Interviewer: The target is the 5-oxoprolinase subunit PxpA from Ekhidna sp., with this sequence: MTPPQRTIDLNADLGEHPNSNLDEQIMPFISSCNIACGGHIGDEVSVRNTVRLAKQHGVAIGAHPSYPDPENFGRKIMEMQPKDLAESITNQIMLVQRICEEEDVKMHHVKPHGALYNHAAADEFISQLIYEVLREIAPDIYWMGLAHSVSEKIALKNGHPFIAEGFADRQYELDGSLRSRSMEGAVLTANQVIEQVEELAMNQRVKAEKWLGLKVQSICLHGDTAGAVSLAKEINQHLAAKGIQIAAV

The starting design is a 68-residue minibinder: DDDFLDRMIEWIRKEIRESRRRGNRRRIRELRRMLREFLSRKLRRRFKGNEEELDEEVERIFEEVDRE

Predicted complex (target, then binder):
Amino acid sequence: MTPPQRTIDLNADLGEHPNSNLDEQIMPFISSCNIACGGHIGDEVSVRNTVRLAKQHGVAIGAHPSYPDPENFGRKIMEMQPKDLAESITNQIMLVQRICEEEDVKMHHVKPHGALYNHAAADEFISQLIYEVLREIAPDIYWMGLAHSVSEKIALKNGHPFIAEGFADRQYELDGSLRSRSMEGAVLTANQVIEQVEELAMNQRVKAEKWLGLKVQSICLHGDTAGAVSLAKEINQHLAAKGIQIAAV
Amino acid sequence: DDDFLDRMIEWIRKEIRESRRRGNRRRIRELRRMLREFLSRKLRRRFKGNEEELDEEVERIFEEVDRE
């Protein structure tokens, strides 16, 4: 079999919807996942169930640590002593790591959730804190973060493996940030998503008011986007028709 | 635990040196405030409630940082 000329990872956040089969429905169409691991939601049972599901589908497994704020689903920055934040992130990552070991799979990456992700993308101290955690407990595991961000800069400076991520379903602004979810057009329609995925995967760019260069190795599709399962399927078909394989980094 | 504080302290010291070379005075003030917080946390156990002695040790470390 001739290998494809280009690959791109398609990732989704999983383990976030108890009593739902959404994770099972989207799993055939993604190449990596980010498993909620006790910060914003999740516990040993949900992590193990999600790891087993990912293993069954050959999906690369990542830990999805957050600020430990289940009330706000990890979407608000918490004022925490740095040592306490580092410990929380460590415990969340180690939960996934331990369960992966027990299930005979390898943890592939770490992708922070919500406010932790966005804070690290803009703040050198938070990104350095995340690096120091990863250096200690997962030095060979990819750090997945926002492309062209402070997180990417810090990872590169420290020689830590990094997966640069872009978003399929969010509107970009000229400065490379994502439009606030409260603003009109922040979440893209299905047709816009297909176009954005193609441009990221083939042309390393995204449309804001002008074209922005954006080199990514992974594209995120949020499961709470309406029709996310059928959209993931359509993305697979569209990229395959363009000779692009969906595969983990 | 002390290893984490040590690594963050070392990173802050490196950032102060870099910011000094760039002339970024606002960044230097921010980093020095962070450094004082981390040093105080690390050293408080050693000096246990003797704030004057703690302050003297912190100031001595800042003198080292400034000489680089």

Where do they meet?

Designer: At a mostly helical site on the target. P82, A86, F125 and L129 offer nonpolar surface, among polar Q81 and Q128, acidic E124, E132 and E136, and basic K83 and K157. The binder faces it with helices 1 and 2. Every structure here, and every gain, loss or neutral effect, is computed rather than measured.

Interviewer: What does E37I do, in the binder's helix 2?

Designer: It is predicted to be damaging relative to the starting design. E37 only grazes the target's Q81, yet with isoleucine the binder has no reliable placement. So faint a contact doesn't explain the loss.

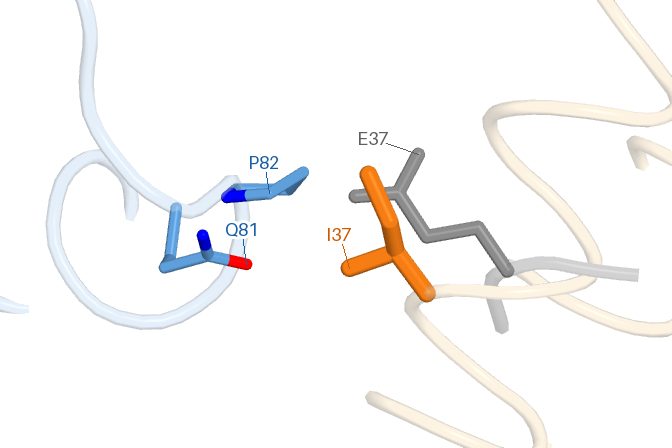
E37I near target Q81 and P82, with the old side chain gray, the new one orange and target residues blue. The close-ups each come from a single predicted structure, whose polar contacts are dashed; the text counts only contacts that most of the models share.

Interviewer: And E15L, in helix 1?

Designer: That design is less likely to bind, by the model. E15 forms a salt bridge with the target's K157, although it also lies near the like charge of E124. Leucine removes both interactions, and no convincing complex emerges. The attraction may matter more than the repulsion.

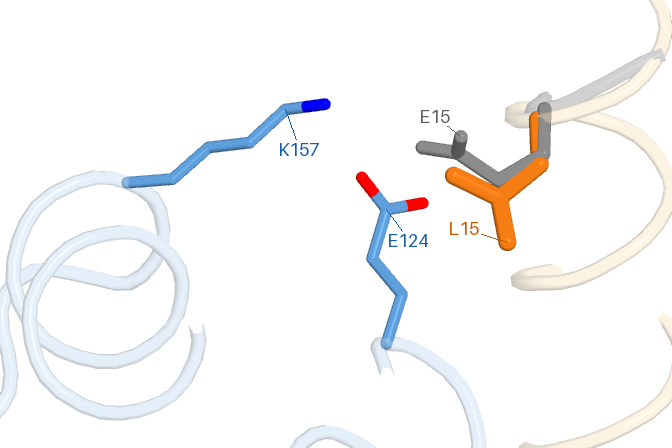
E15L, laid onto the earlier design's pose, with target E124 and K157.

Interviewer: What about W11Y, on the same helix?

Designer: It is expected to hurt. W11 rests against the target's E124, F125 and Q128, and hydrogen-bonds to Q128. With tyrosine, the binder's position becomes uncertain. The smaller ring probably cannot match tryptophan's combination of broad surface and hydrogen-bond geometry.

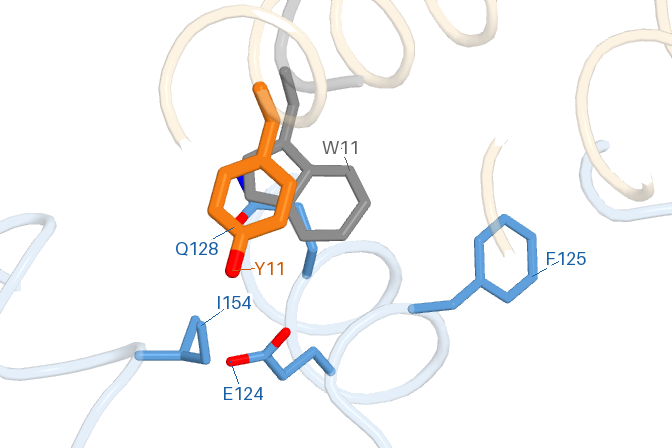
W11Y with target E124, F125, Q128 and I154.

Interviewer: How does W11N fare?

Designer: It is computed to be unfavorable too, and gives no dependable pose. Asparagine can donate a hydrogen bond, but it is short and polar, and presumably leaves bare the surface that tryptophan covers around the target's F125.

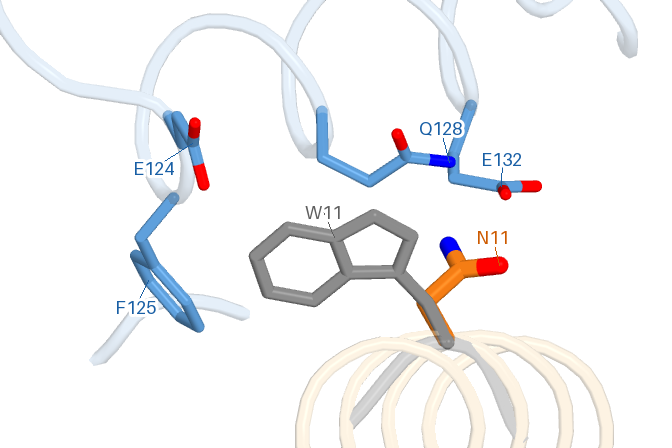
W11N, overlaid on the earlier pose, with target E124, F125, Q128 and E132.

Interviewer: What happens with M34P, in helix 2?

Designer: It is predicted to be tolerated, with no gain, so the starting design remains the best design so far. Proline usually strains a helix, but here it touches the target's F125 as methionine does. The binder's L31 gains contact with that ring while M8 and F38 lose it, changes that may roughly cancel.

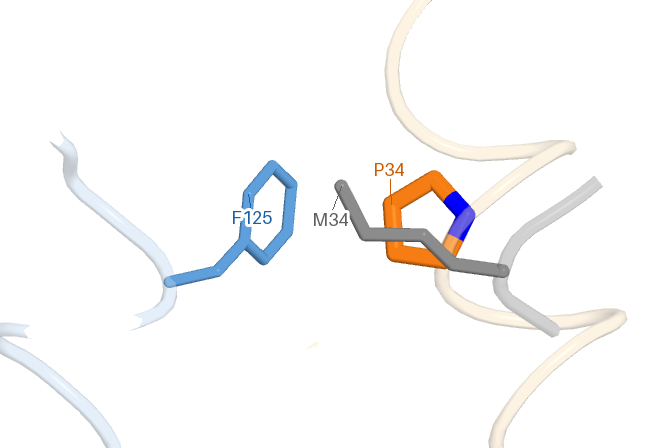
M34P beside target F125.

Interviewer: And R7D together with W11T, in helix 1?

Designer: The pair is expected to reduce affinity. R7 forms salt bridges with the target's E132 and E136, which aspartate would tend to repel, and threonine offers far less surface than W11. The binder cannot be placed with confidence, and either edit could be responsible.

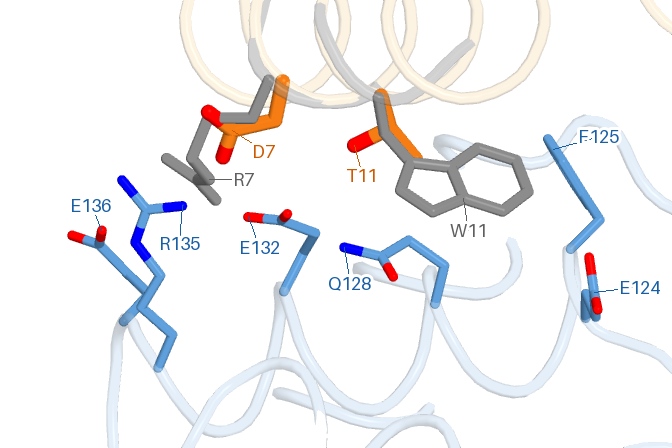
R7D and W11T, overlaid on the earlier pose, with target E124, F125, Q128, E132, R135 and E136.

Interviewer: What does R7M do alone?

Designer: It is predicted to be damaging, and leaves the pose unsettled. Methionine keeps a long side chain and removes a positive charge near the target's R135, but it cannot pair with E132 or E136. That suggests arginine's charge is useful here.

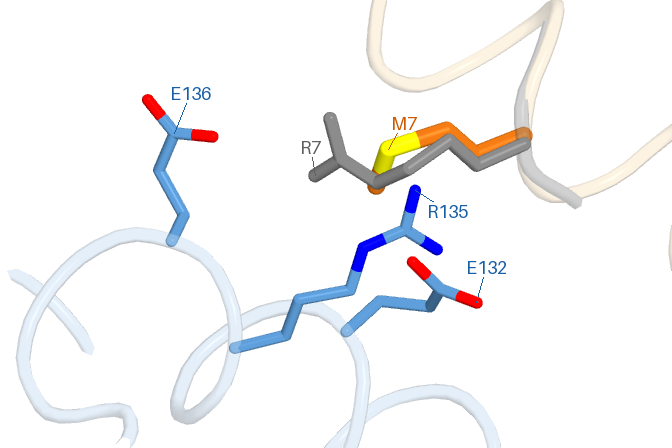
R7M, overlaid on the earlier pose, with target E132, R135 and E136.

Interviewer: How about F38K, in helix 2?

Designer: By the model, this design is less likely to bind. F38 lies against the target's P82 and F125, both nonpolar. Lysine gives no trustworthy arrangement, plausibly because it removes the ring and puts a charge where shedding water is costly.

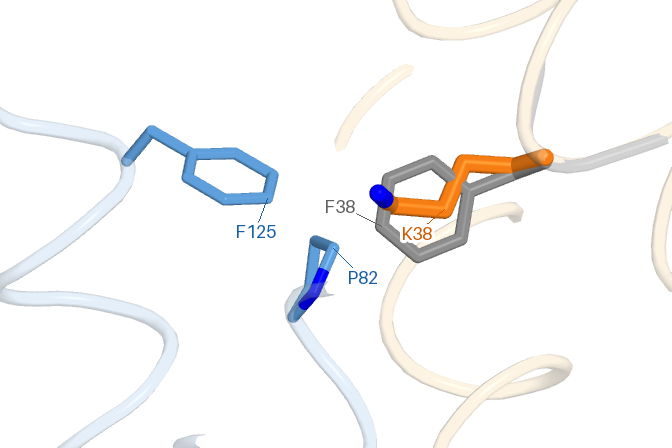
F38K, overlaid on the earlier pose, with target P82 and F125.

Interviewer: And R41Q, further along that helix?

Designer: It is computed to be favorable, and this becomes the best design so far. R41 hydrogen-bonds to the target's Q81 and presses against Q81 and K83, whereas glutamine only brushes that stretch. The binder's L5 now reaches K83, while D1 loses its contact and salt bridge there. Removing a positive charge beside K83 may outweigh those losses.

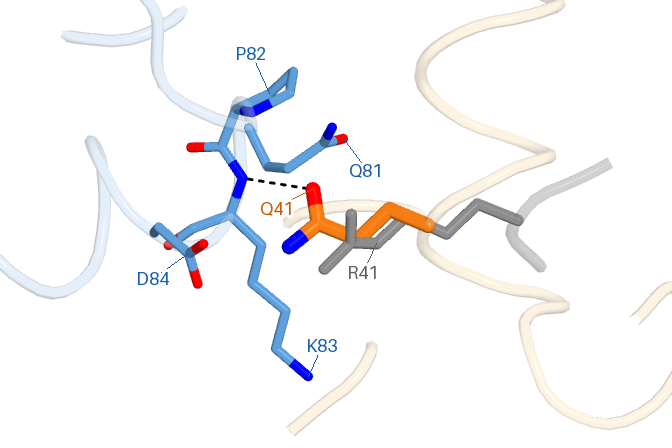
R41Q with target Q81, P82, K83 and D84.

Interviewer: With Q41 carried forward, what do F4Y and R7Y do in helix 1?

Designer: They are expected to hurt badly, and no clear pose survives. F4 nestles among the target's P82, K83, A86, L129 and E132, where an added hydroxyl may be hard to bury. Tyrosine at position 7 cannot make arginine's salt bridges. Their separate shares are unknown.

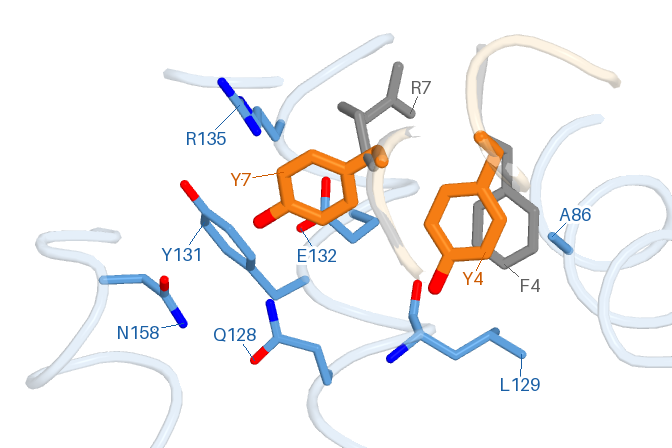
F4Y and R7Y, overlaid on the earlier pose, with target residues including A86, L129, E132 and R135.

Interviewer: What about R45E, in a binder loop?

Designer: It is predicted to be advantageous, and joins R41Q in the best design so far. Neither arginine nor glutamate makes a lasting contact with the target, so contacts don't explain the gain. An effect on overall charge or loop shape is only a guess.

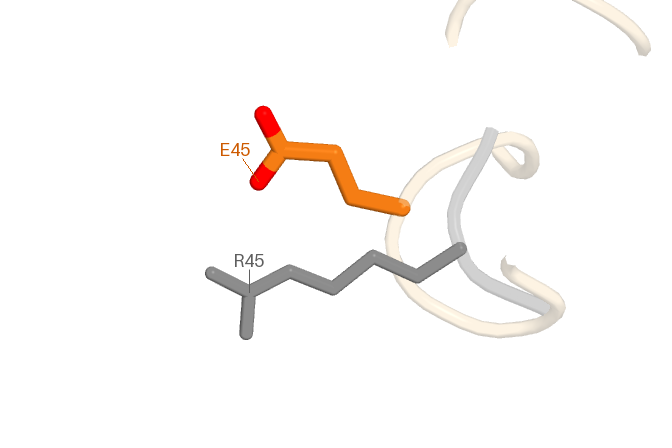
R45E, with no target residue close enough to be drawn.

Interviewer: And F4L with W11M?

Designer: That design is far less likely to bind, by the model, and its placement is uncertain. Both side chains stay hydrophobic, but helix 1 loses the rings that meet the target's L129 and F125, along with the hydrogen bond to Q128. Shape may matter as well as hydrophobicity, though neither edit is isolated.

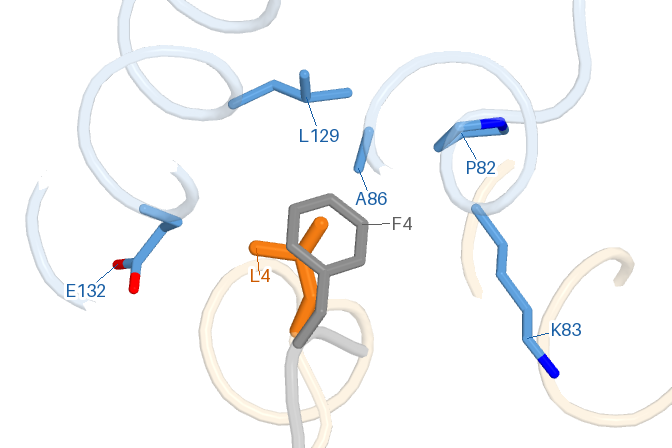
F4L with target P82, K83, A86, L129 and E132.

Interviewer: What does Q41G do?

Designer: It is computed to be neutral, so Q41 stays. In the best design so far, glutamine touches the target's K83 and hydrogen-bonds to its backbone, while glycine merely skims Q81. Since those contacts seem dispensable, the earlier gain probably comes from losing arginine.

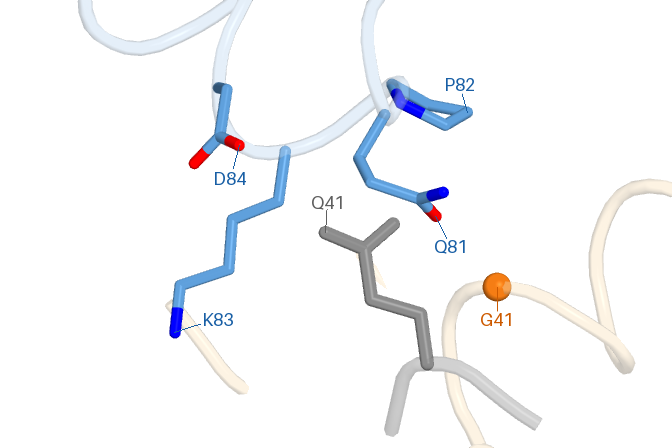
Q41G with target Q81, P82, K83 and D84.

Interviewer: And R44H, in the loop?

Designer: It is predicted to be tolerated, but brings no gain and isn't kept. Neither side chain engages the target consistently in these designs, which fits the lack of change.

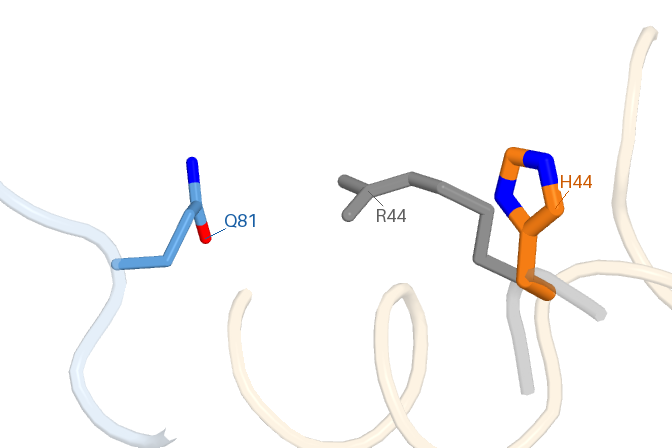
R44H near target Q81.

Interviewer: How does W11Y fare alongside R27H, in helix 2?

Designer: The combination is expected to reduce affinity. Y11 still touches the target's Q128, but loses the hydrogen bond and the contacts with E124 and F125. R27's salt bridge to the target's E124 dwindles to a glancing touch from histidine. The binder's I12 picks up F125, apparently without compensating. W11Y is unfavorable alone in the starting design, so R27H's own effect is unclear.

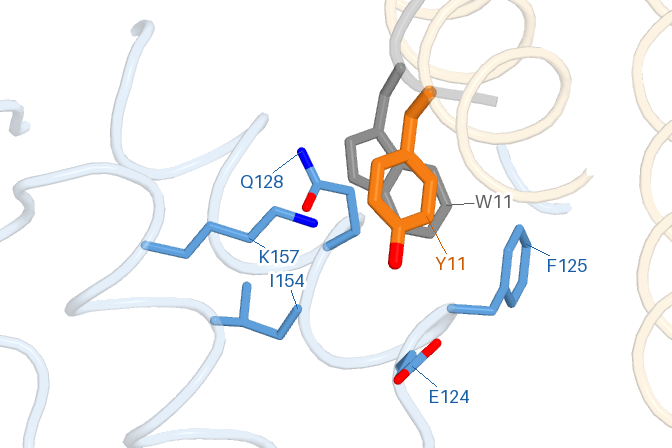
W11Y with target E124, F125, Q128, I154 and K157.

Interviewer: What about F4M with L5F, at the start of helix 1?

Designer: Together they are expected to enhance affinity greatly, and both enter the best design so far. M4 keeps phenylalanine's contacts with the target's P82, A86, L129 and E132, but gives up K83. Position 5 shifts from K83 to P82. The binder's D2 now settles against both and hydrogen-bonds to the backbone of K83. A flexible methionine beside a ring on proline may let this end fit more closely, but neither edit can take the credit alone.

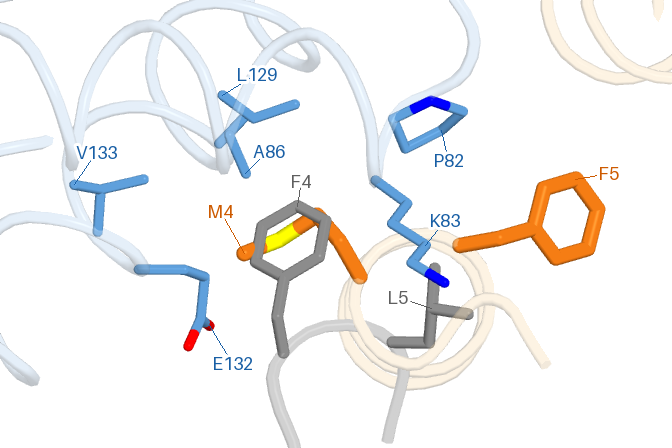
F4M and L5F with target P82, K83, A86, L129, E132 and V133.

Interviewer: And F5Y?

Designer: It is computed to be strongly unfavorable, so F5 stays. Tyrosine leaves the target's P82, instead touching K83 and hydrogen-bonding to Q81. The binder's D2 loses its hold on P82 and K83, including the backbone hydrogen bond. The hydroxyl seems to redirect the ring, gaining a polar contact at the expense of the surrounding fit.

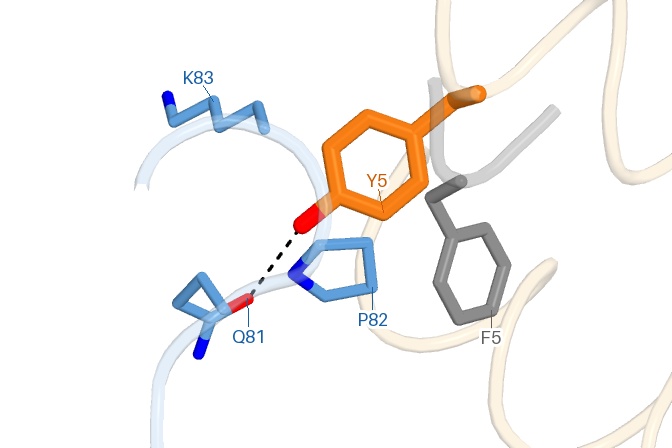
F5Y with target Q81, P82 and K83.

Interviewer: What do K14E in helix 1 and M34Q in helix 2 do together?

Designer: They are predicted to be very damaging, with no credible pose. K14 has no persistent target contact, while M34 lies against the target's E124 and F125. Polar glutamine may suit that ring less well than methionine or proline, but the charge reversal could also contribute.

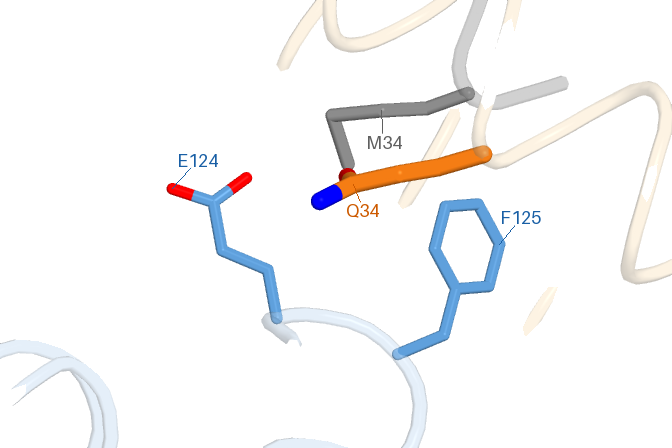
M34Q with target E124 and F125.

Interviewer: Which design comes out best overall?

Designer: The one carrying F4M, L5F, R41Q and R45E: DDDMFDRMIEWIRKEIRESRRRGNRRRIRELRRMLREFLSQKLRERFKGNEEELDEEVERIFEEVDRE

By the model, it is far more likely to bind than the starting design, and its interface is predicted with confidence.

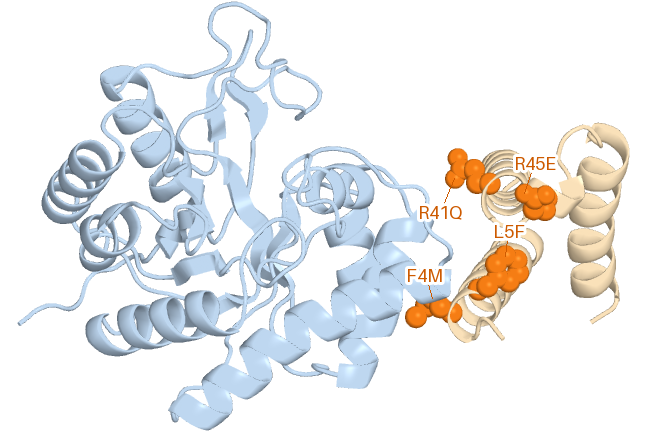
The whole final complex, with the target pale blue, the binder pale orange and side chains that differ from the start as orange spheres.

Interviewer: So what does this target want from a binder?

Designer: The predictions favor a nonpolar core edged by matching charges. On helix 1, they favor M4 against the target's A86 and L129, paired with F5 on P82, while the binder's nearby D2 meets the backbone of target K83. The binder's M8 and I12 help cover target F125. Position 11 favors tryptophan, which both touches F125 and hydrogen-bonds to Q128. From helix 2, F38 and a nonpolar residue at position 34 complete the cover of F125.

Around the edge, they favor arginine at position 7 for the target's E132 and E136, and glutamate at position 15 for K157. The binder's R27 pairs with target E124, though its own contribution is untested. Position 41 does better with glutamine, or apparently glycine, than with arginine. Glutamate is preferred over isoleucine at 37 and over arginine at 45, for reasons the contacts don't reveal.

The predictions argue against shrinking W11, removing the charge of R7 or E15, putting lysine at position 38, or adding a hydroxyl to F5.